The target is a HEPN domain-containing protein from Rhizopus, or possibly one domain of it: MSFQDKDIRAFEKSFQIAADEMVYAIESQGSIYYRGDFLAASEAVHLCIDQFHDLLHSLKPDKSHIFQLKWSEPLFKLRSRLDSLPSPKDKDN

The starting design is a 90-residue minibinder: SKEIEERIKEIAREIKKLLAKEFGPNEEVMEAFKELKRLVHDFASDDIDAEEFKEGLGELLEEFLEIARELGIDADELKELFKEIREAAD

The two are predicted to dock like this:
């Protein structure tokens, strides 16, 4: 396994974590757990976006192109789902 | 496999729903559930094997059972969900 393959695998794990955290947040809307779940989902999605951009700049051109083609749409959809969630209250629960 | 991992994640979500329903706004329960999420992610990412995962599940169940005893909450349904998630890892 190349170093670039390890980095792509790390991104894939981060994407799965973000997707899982999103489901937890969606399911806890209206409960006192929602603020914490939303923050966890937001943090996971933003990490995933940062890793995506880092990989686009660090991968060799042919791998970068394939990676972008595979993951741009899923990542955009994940961010859009986060943006569609209601904002939690600003104050403590 | 992907199917096993998805089944485990489904059961973990059912555990969270049960915890929210039965334990209410309990910080100790919320913190223990974060540990369950981490355990599930570690197993799904192959960072731990099935035996390590099942051992961690047992430790977390004991933690939840202690809280249930303190609060006088019936834990039978929680035990069944932990049995389901353990069996899914087999």
């Amino acid at each position: 396994m190349s170093f670039q393959d390890k980095d792509i695998r790390a991104f894939e794990k981060s994407f799965q974590i973000a997707a899982d955290e999103m489901v937890y947040a969606i399911e806890s809307q209206g409960s006192i757990y929602y603020r914490g779940d939303f923050l966890a989902a937001s943090e996971a999605v933003h990490l995933c976006i940062d890793q995506f951009h880092d990989l686009l700049h660090s991968l060799k051109p042919d791998k970068s192109h394939i990676f972008q083609l595979k993951w741009s749409e899923p990542l955009f959809k994940l961010r859009s789902r986060l943006d569609s969630l209601p904002s939690p209250k600003d104050k403590d629960n | 496999s992907k199917e096993i991992e998805e089944r485990i994640k489904e059961i973990a979500r059912e555990i969270k729903k049960l915890l929210a329903k039965e334990f209410g706004p309990n910080e100790e329960v919320m913190e223990a559930f974060k540990e369950l999420k981490r355990l599930v992610h570690d197993f799904a990412s192959d960072d731990i094997d099935a035996e390590e995962f099942k051992e961690g599940l047992g430790e977390l169940l004991e933690e939840f059972l202690e809280i249930a005893r303190e609060l006088g909450i019936d834990a039978d349904e929680l035990k069944e969900l932990f049995k389901e998630i353990r069996e899914a890892a087999d």

The site is mostly helical. The target offers acidic side chains (Asp20, Glu21, Glu27 and Asp37) among the rings of Tyr24 and Tyr33 and the nonpolar Ile17, Val23 and Ile32, with Lys13 at one end. The binder faces them with its first two helices and neighbouring loops. All structures and binding outcomes here are computed, not measured. Each step mutates the running best, and only improvements carry forward.

The first step is K16R, in the binder's first helix, where Lys16 rests on the target's Tyr24 and forms a salt bridge with its Asp37. According to the structural model, K16R increases binding, and it joins the running best. Arginine keeps both contacts and adds target Tyr33, while binder His41 gains contact with target Lys13. The broad, flat guanidinium group probably suits the tyrosines better than lysine's small tip.

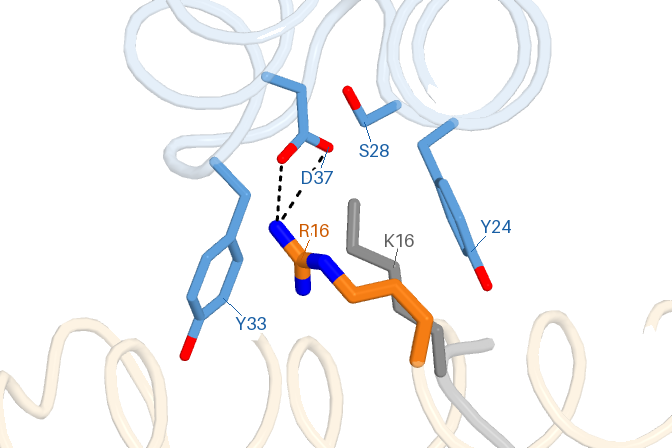
K16R beside Tyr24, Tyr33 and Asp37, with the old side chain gray, the new one orange and target residues blue. Throughout, dashed lines are the polar contacts of just the one model drawn; only those that persist from model to model count as bonds in the text.

K9N changes a first-helix lysine that lies against target Asp20 and pairs with its charge. Under this variant, interaction with the target is predicted to be disfavoured. Asn9 only grazes target Asp20 and Tyr24, and losing the salt bridge to a short, neutral side chain is the likely cost.

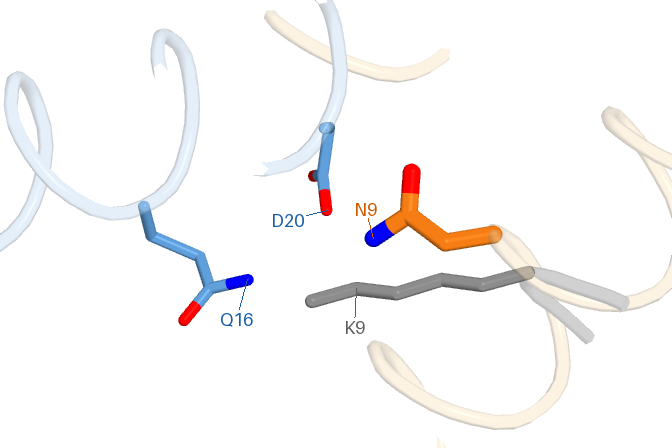
K9N with target Gln16 and Asp20.

R16Q replaces the new arginine, which touches target Tyr24, Tyr33 and Asp37. What R16Q does in the model is boost binding, so it carries forward. Glutamine gives up Tyr24, stays on Tyr33 and hydrogen-bonds to Asp37. Its neighbours gain too: binder Lys37 pairs with target Asp37, binder Lys17 pairs with target Glu27, and binder Arg13 settles against that glutamate. A smaller, neutral residue may let the surrounding positive charges reach their partners.

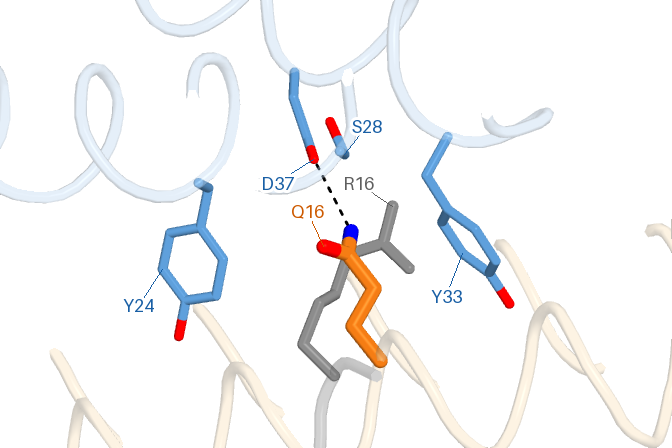
R16Q among target Tyr24, Ser28, Tyr33 and Asp37.

A20I, E35K and S45Y come together. Ala20, in the binder's first helix, touches target Tyr33; in the second helix, Glu35 has no stable contact and Ser45 touches target Lys13. With these mutations, predicted affinity falls sharply. Ile20 adds target Ser31, while Tyr45 spreads over target Lys13, Gln16 and Ile17 and hydrogen-bonds to Asp20. Yet target Glu27 loses its bridge to binder Lys17 and its packing with Arg13. The added bulk may shift the binder, though no single mutation can be blamed.

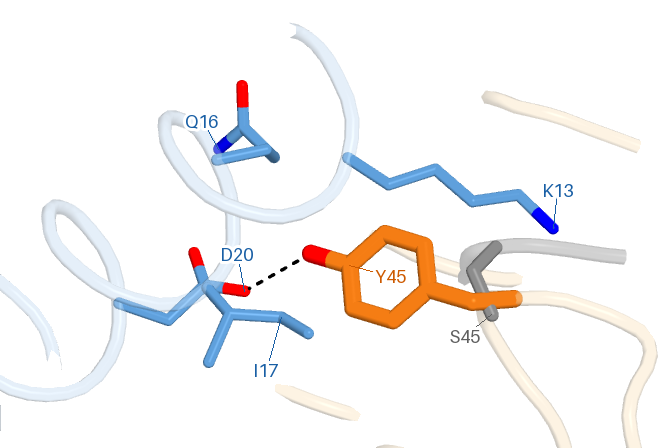
S45Y with target Lys13, Gln16, Ile17 and Asp20.

M30K swaps a second-helix methionine lying on target Ile32 and Tyr33. Going by the prediction, the binder may well bind much less avidly. Lys30 touches the same residues and reaches target Asn93, so the trouble is probably chemical: a charge now sits on a largely nonpolar patch.

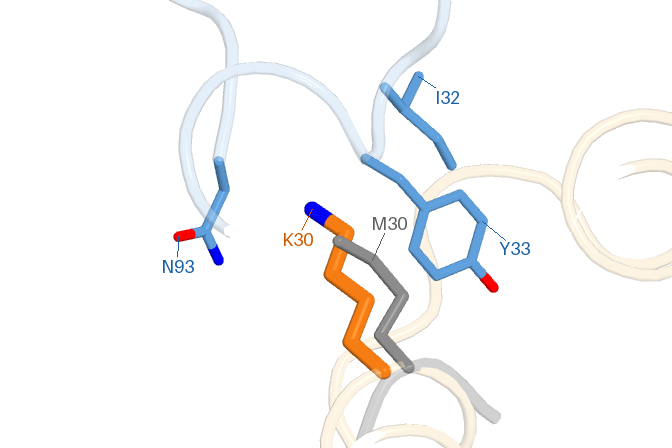
M30K beside target Ile32, Tyr33 and Asn93.

The next step combines Q16R, E22R and M30K. Binder Gln16 touches target Tyr33 and Asp37, Met30 covers target Ile32 and Tyr33, and first-helix Glu22 has no lasting partner. According to the model, the trio decreases binding. Arg16 pairs with target Asp37 as binder Lys37 loses it, and Lys30 keeps only Tyr33. The drop is smaller than for M30K alone, which the contacts do not explain.

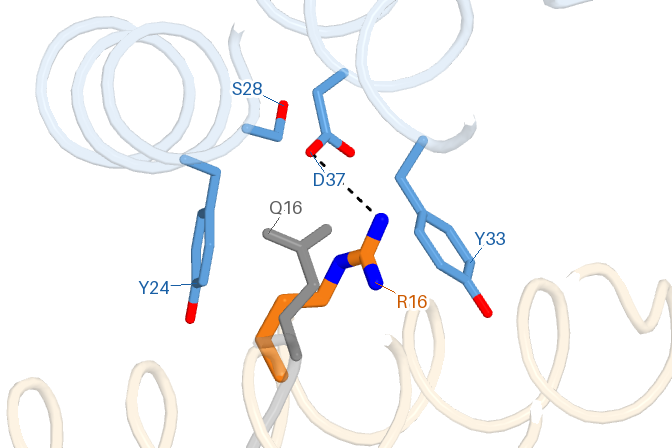
Q16R with target Tyr24, Tyr33 and Asp37.

K37I alters the second-helix lysine that bridges target Glu21 and Asp37 while leaning on Tyr24. Under K37I, interaction is expected to be strongly disfavoured. The model finds no reliable placement for the binder, leaving no new contacts to read. Isoleucine cannot form salt bridges, which probably matters between these acids.

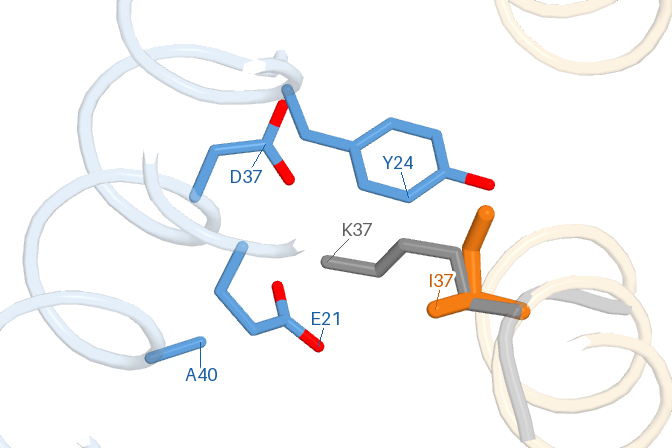
K37I laid onto the earlier design's pose, with target Glu21, Tyr24 and Asp37.

K37L puts leucine in place of the same bridging lysine. What K37L does, basically, is reduce predicted binding by a wide margin, again with no dependable bound arrangement. Leucine is comfortable in helices, so the two results point to the missing charge and reach more than to isoleucine's awkward branching.

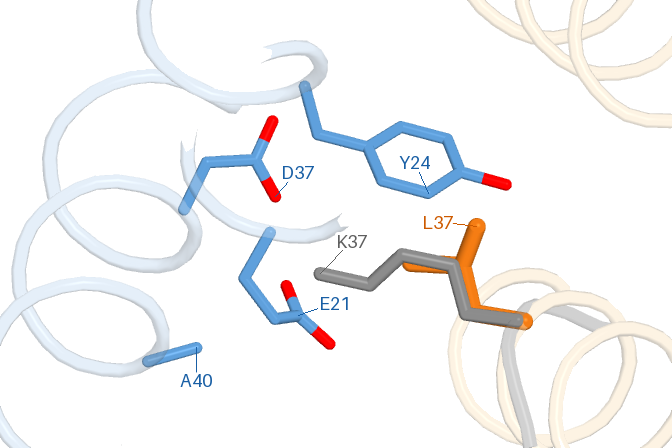
K37L laid onto the earlier design's pose, with target Glu21, Tyr24 and Asp37.

Q16R, M30K and S45Y change the binder's glutamine at target Tyr33 and Asp37, its methionine at Ile32 and Tyr33, and the serine that began beside Lys13. Computed affinity turns out lower. Tyr45 meets target Lys13 and Gln16, but Lys30 leaves the nonpolar patch and merely brushes Asn93. Arg16 takes target Asp37, and binder Lys17 and Lys37 lose their bridges to Glu27 and Asp37, respectively. These losses plausibly outweigh the gains.

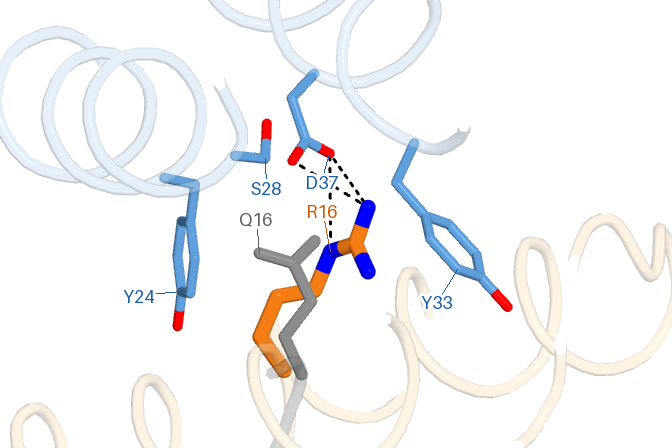
Q16R near target Tyr24, Ser28, Tyr33 and Asp37.

K17N replaces the first-helix lysine paired with target Glu27. With K17N, the model suggests, the binder may well bind less avidly. Asn17 finds no lasting partner and the other contacts hold, which suggests that this salt bridge contributes in its own right.

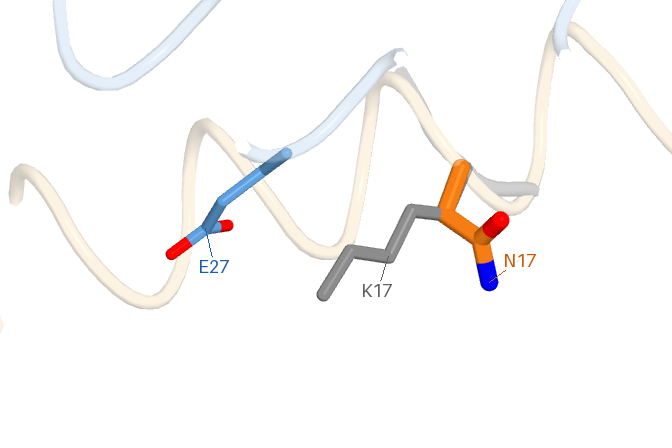
K17N with target Glu27.

I4K, P25D and A44V arrive together. Pro25, in the loop between the binder's first two helices, touches target Ile32; Ile4 and Ala44, in those helices, make no stable contact. According to the structural model, the combination increases binding, and all three enter the running best. Asp25 still touches Ile32, and neither Lys4 nor Val44 engages the target, so the contacts do not explain the gain. An effect on the binder's own shape is possible.

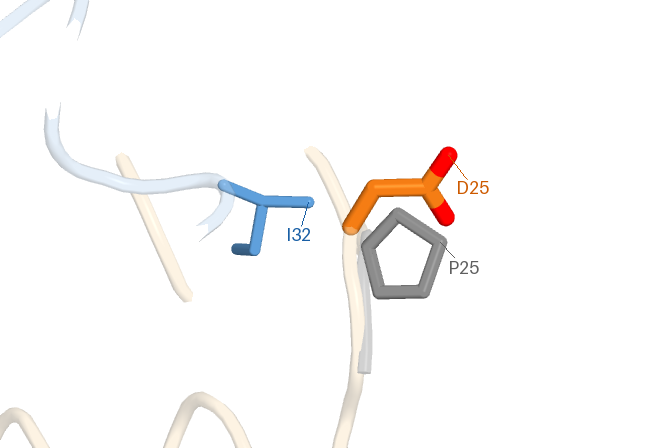
P25D beside target Ile32.

M30K is now applied to this new background, where binder Met30 still covers target Ile32 and Tyr33. Under this variant, the modelled interaction is disfavoured. Lys30 retains both contacts and binder Leu19 moves against Tyr33, but a charged side chain again seems a poorer match for the patch.

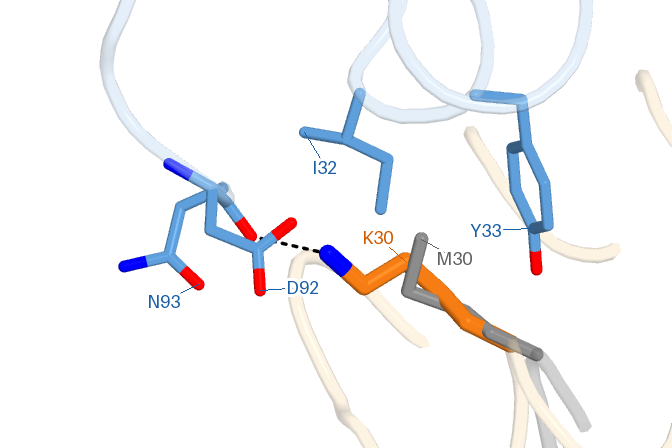
M30K with target Ile32, Tyr33, Asp92 and Asn93.

Q16R, by itself, replaces the glutamine that touches target Tyr33 and hydrogen-bonds to Asp37. What it does is greatly reduce predicted binding. Arg16 gains Tyr24 and a salt bridge to Asp37, but target Glu27 loses its bridge to binder Lys17 and its packing with Arg13, and binder Met30 slips off target Ile32. Arginine appears to improve its own contacts at its neighbours' expense.

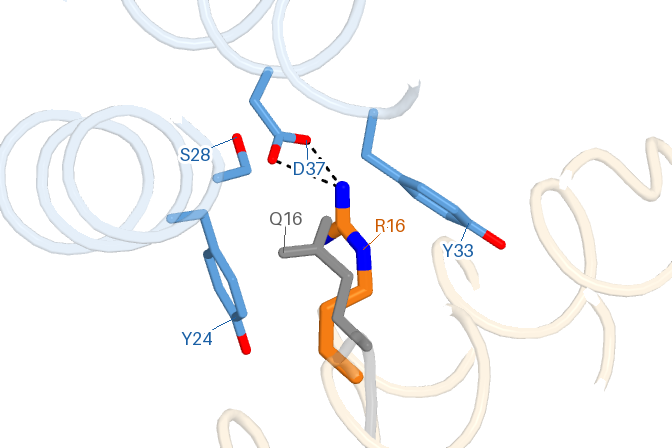
Q16R among target Tyr24, Tyr33 and Asp37.

Q16R is next joined by V29A and M30K. All three original residues meet target Tyr33, second-helix Val29 only faintly; Gln16 also holds target Asp37, and Met30 target Ile32. With this set, computed affinity falls steeply. Ala29 has no stable contact, Lys30 lets go of Ile32, and Arg16 replaces binder Lys37 at Asp37. Binder Phe33 also leaves target Tyr33. Q16R and M30K are each unfavourable alone, so the role of V29A is unclear.

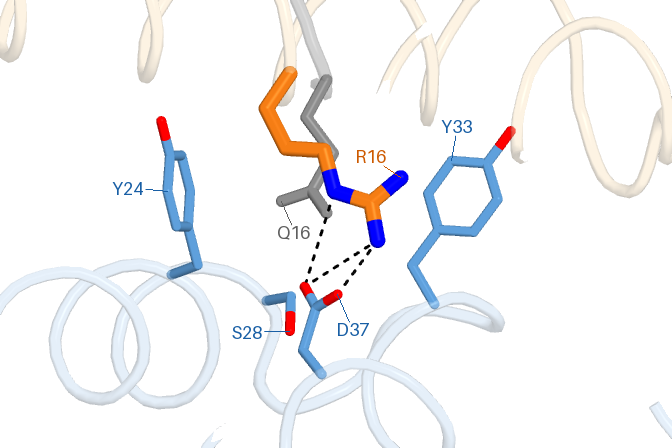
Q16R beside target Tyr24, Ser28, Tyr33 and Asp37.

Another step takes Q16R and V29A, at those same positions by target Tyr33, and adds A50K at a third-helix alanine with no steady contact. Modelled affinity turns out much lower. Neither Ala29 nor Lys50 engages the target, and the losses at target Glu27 and Ile32 match those of Q16R alone, which could be enough to account for the result.

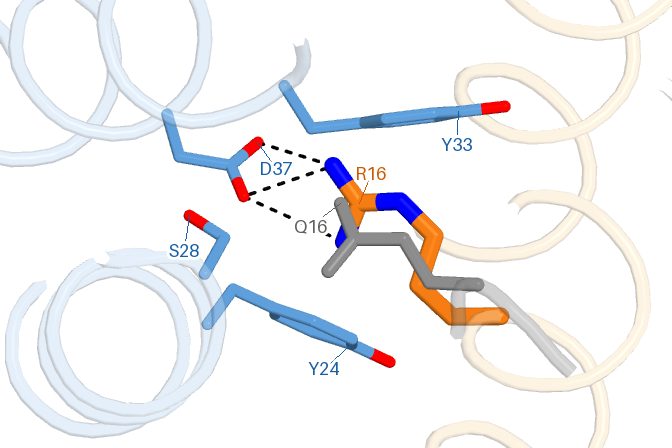
Q16R and the target's Tyr24, Tyr33 and Asp37.

Q16Y, M30A and E35K change the binder's glutamine at target Tyr33 and Asp37, its methionine at Ile32 and Tyr33, and the unengaged Glu35. On this prediction, the binder may well bind far less avidly. Tyr16 keeps the hydrogen bond to Asp37 and lies against target Tyr24, Ser28 and Tyr33. However, Ala30 no longer reaches Ile32, and binder Arg13 loses target Val23 and Glu27. Crowding by the ring and lost nonpolar coverage may both contribute.

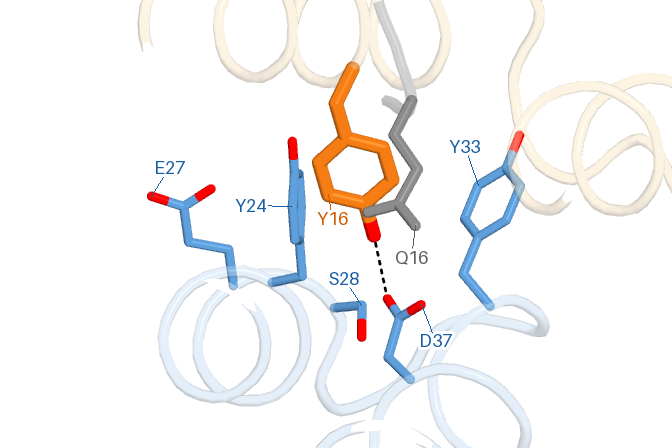
Q16Y with target Tyr24, Glu27, Ser28, Tyr33 and Asp37.

R13W, L19M and D25S come as a group. In the binder's first helix, Arg13 lies across target Val23 and Tyr24 and pairs with Glu27, while Leu19 grazes target Tyr33; the loop's Asp25 touches target Ile32. According to the model, these mutations greatly decrease binding. No trustworthy complex emerges. Trading arginine's salt bridge for a bulky indole is a plausible cause, but it is not tested alone.

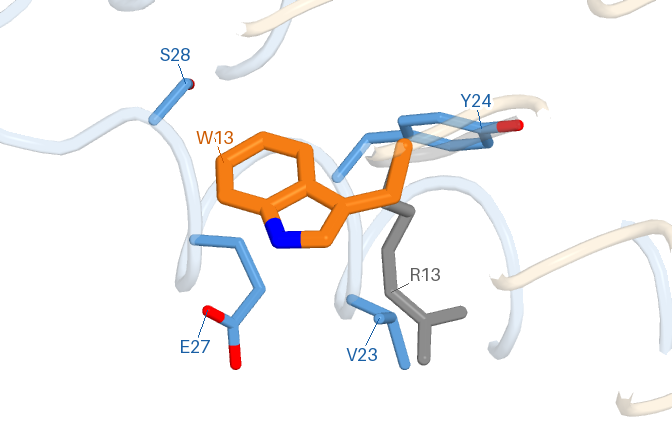
R13W with target Val23, Tyr24, Glu27 and Ser28.

M30Y puts an aromatic ring in place of the methionine on target Ile32 and Tyr33. Under M30Y, interaction is predicted to be heavily disfavoured. Tyr30 keeps Tyr33 but trades Ile32 for target Gly36 and Asp37, hydrogen-bonding to their backbone and to the aspartate's side chain. These polar contacts apparently cannot replace the fit of a flexible, nonpolar methionine.

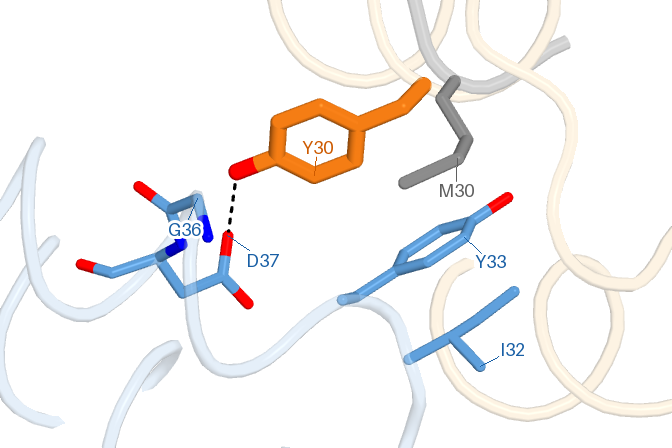
M30Y beside target Ile32, Tyr33, Gly36 and Asp37.

The overall best design carries I4K, K16Q, P25D and A44V. Its interface is modelled with confidence, and it is predicted to bind far better than the start: SKEKEERIKEIAREIQKLLAKEFGDNEEVMEAFKELKRLVHDFVSDDIDAEEFKEGLGELLEEFLEIARELGIDADELKELFKEIREAAD

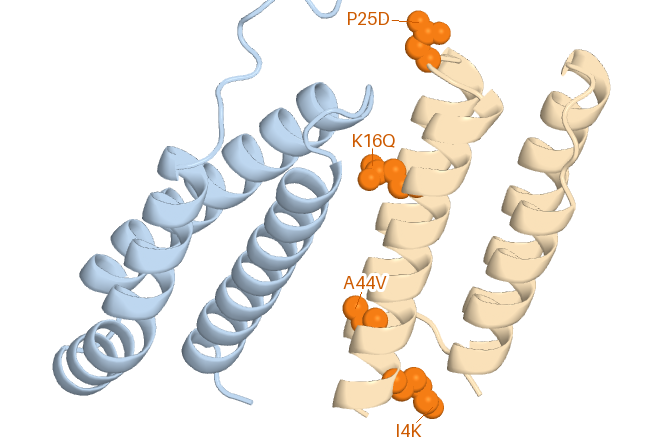
The final complex, with the target pale blue, the binder pale orange and side chains that differ from the start as orange spheres.

Against this target, the predictions favour long, positive side chains facing the acids: binder Lys9 at Asp20, Arg13 and Lys17 at Glu27, and especially Lys37 between Glu21 and Asp37. They also favour nonpolar cover for the target's Ile32 and tyrosines, with methionine at binder position 30 preferred over lysine or tyrosine. Binder Ala20 and Phe33 share in that cover, while His41 rests on target Ile17 and Asp47 pairs with target Lys13, although none of these is tested alone.

At binder position 16, the predictions prefer a modest, neutral hydrogen-bonding residue, glutamine, which seems to leave the nearby salt bridges room to form. They argue against neutralising the binder's lysines at 9, 17 and 37, against putting charge on the nonpolar patch at position 30, and against larger side chains that win contacts for themselves while their neighbours lose theirs.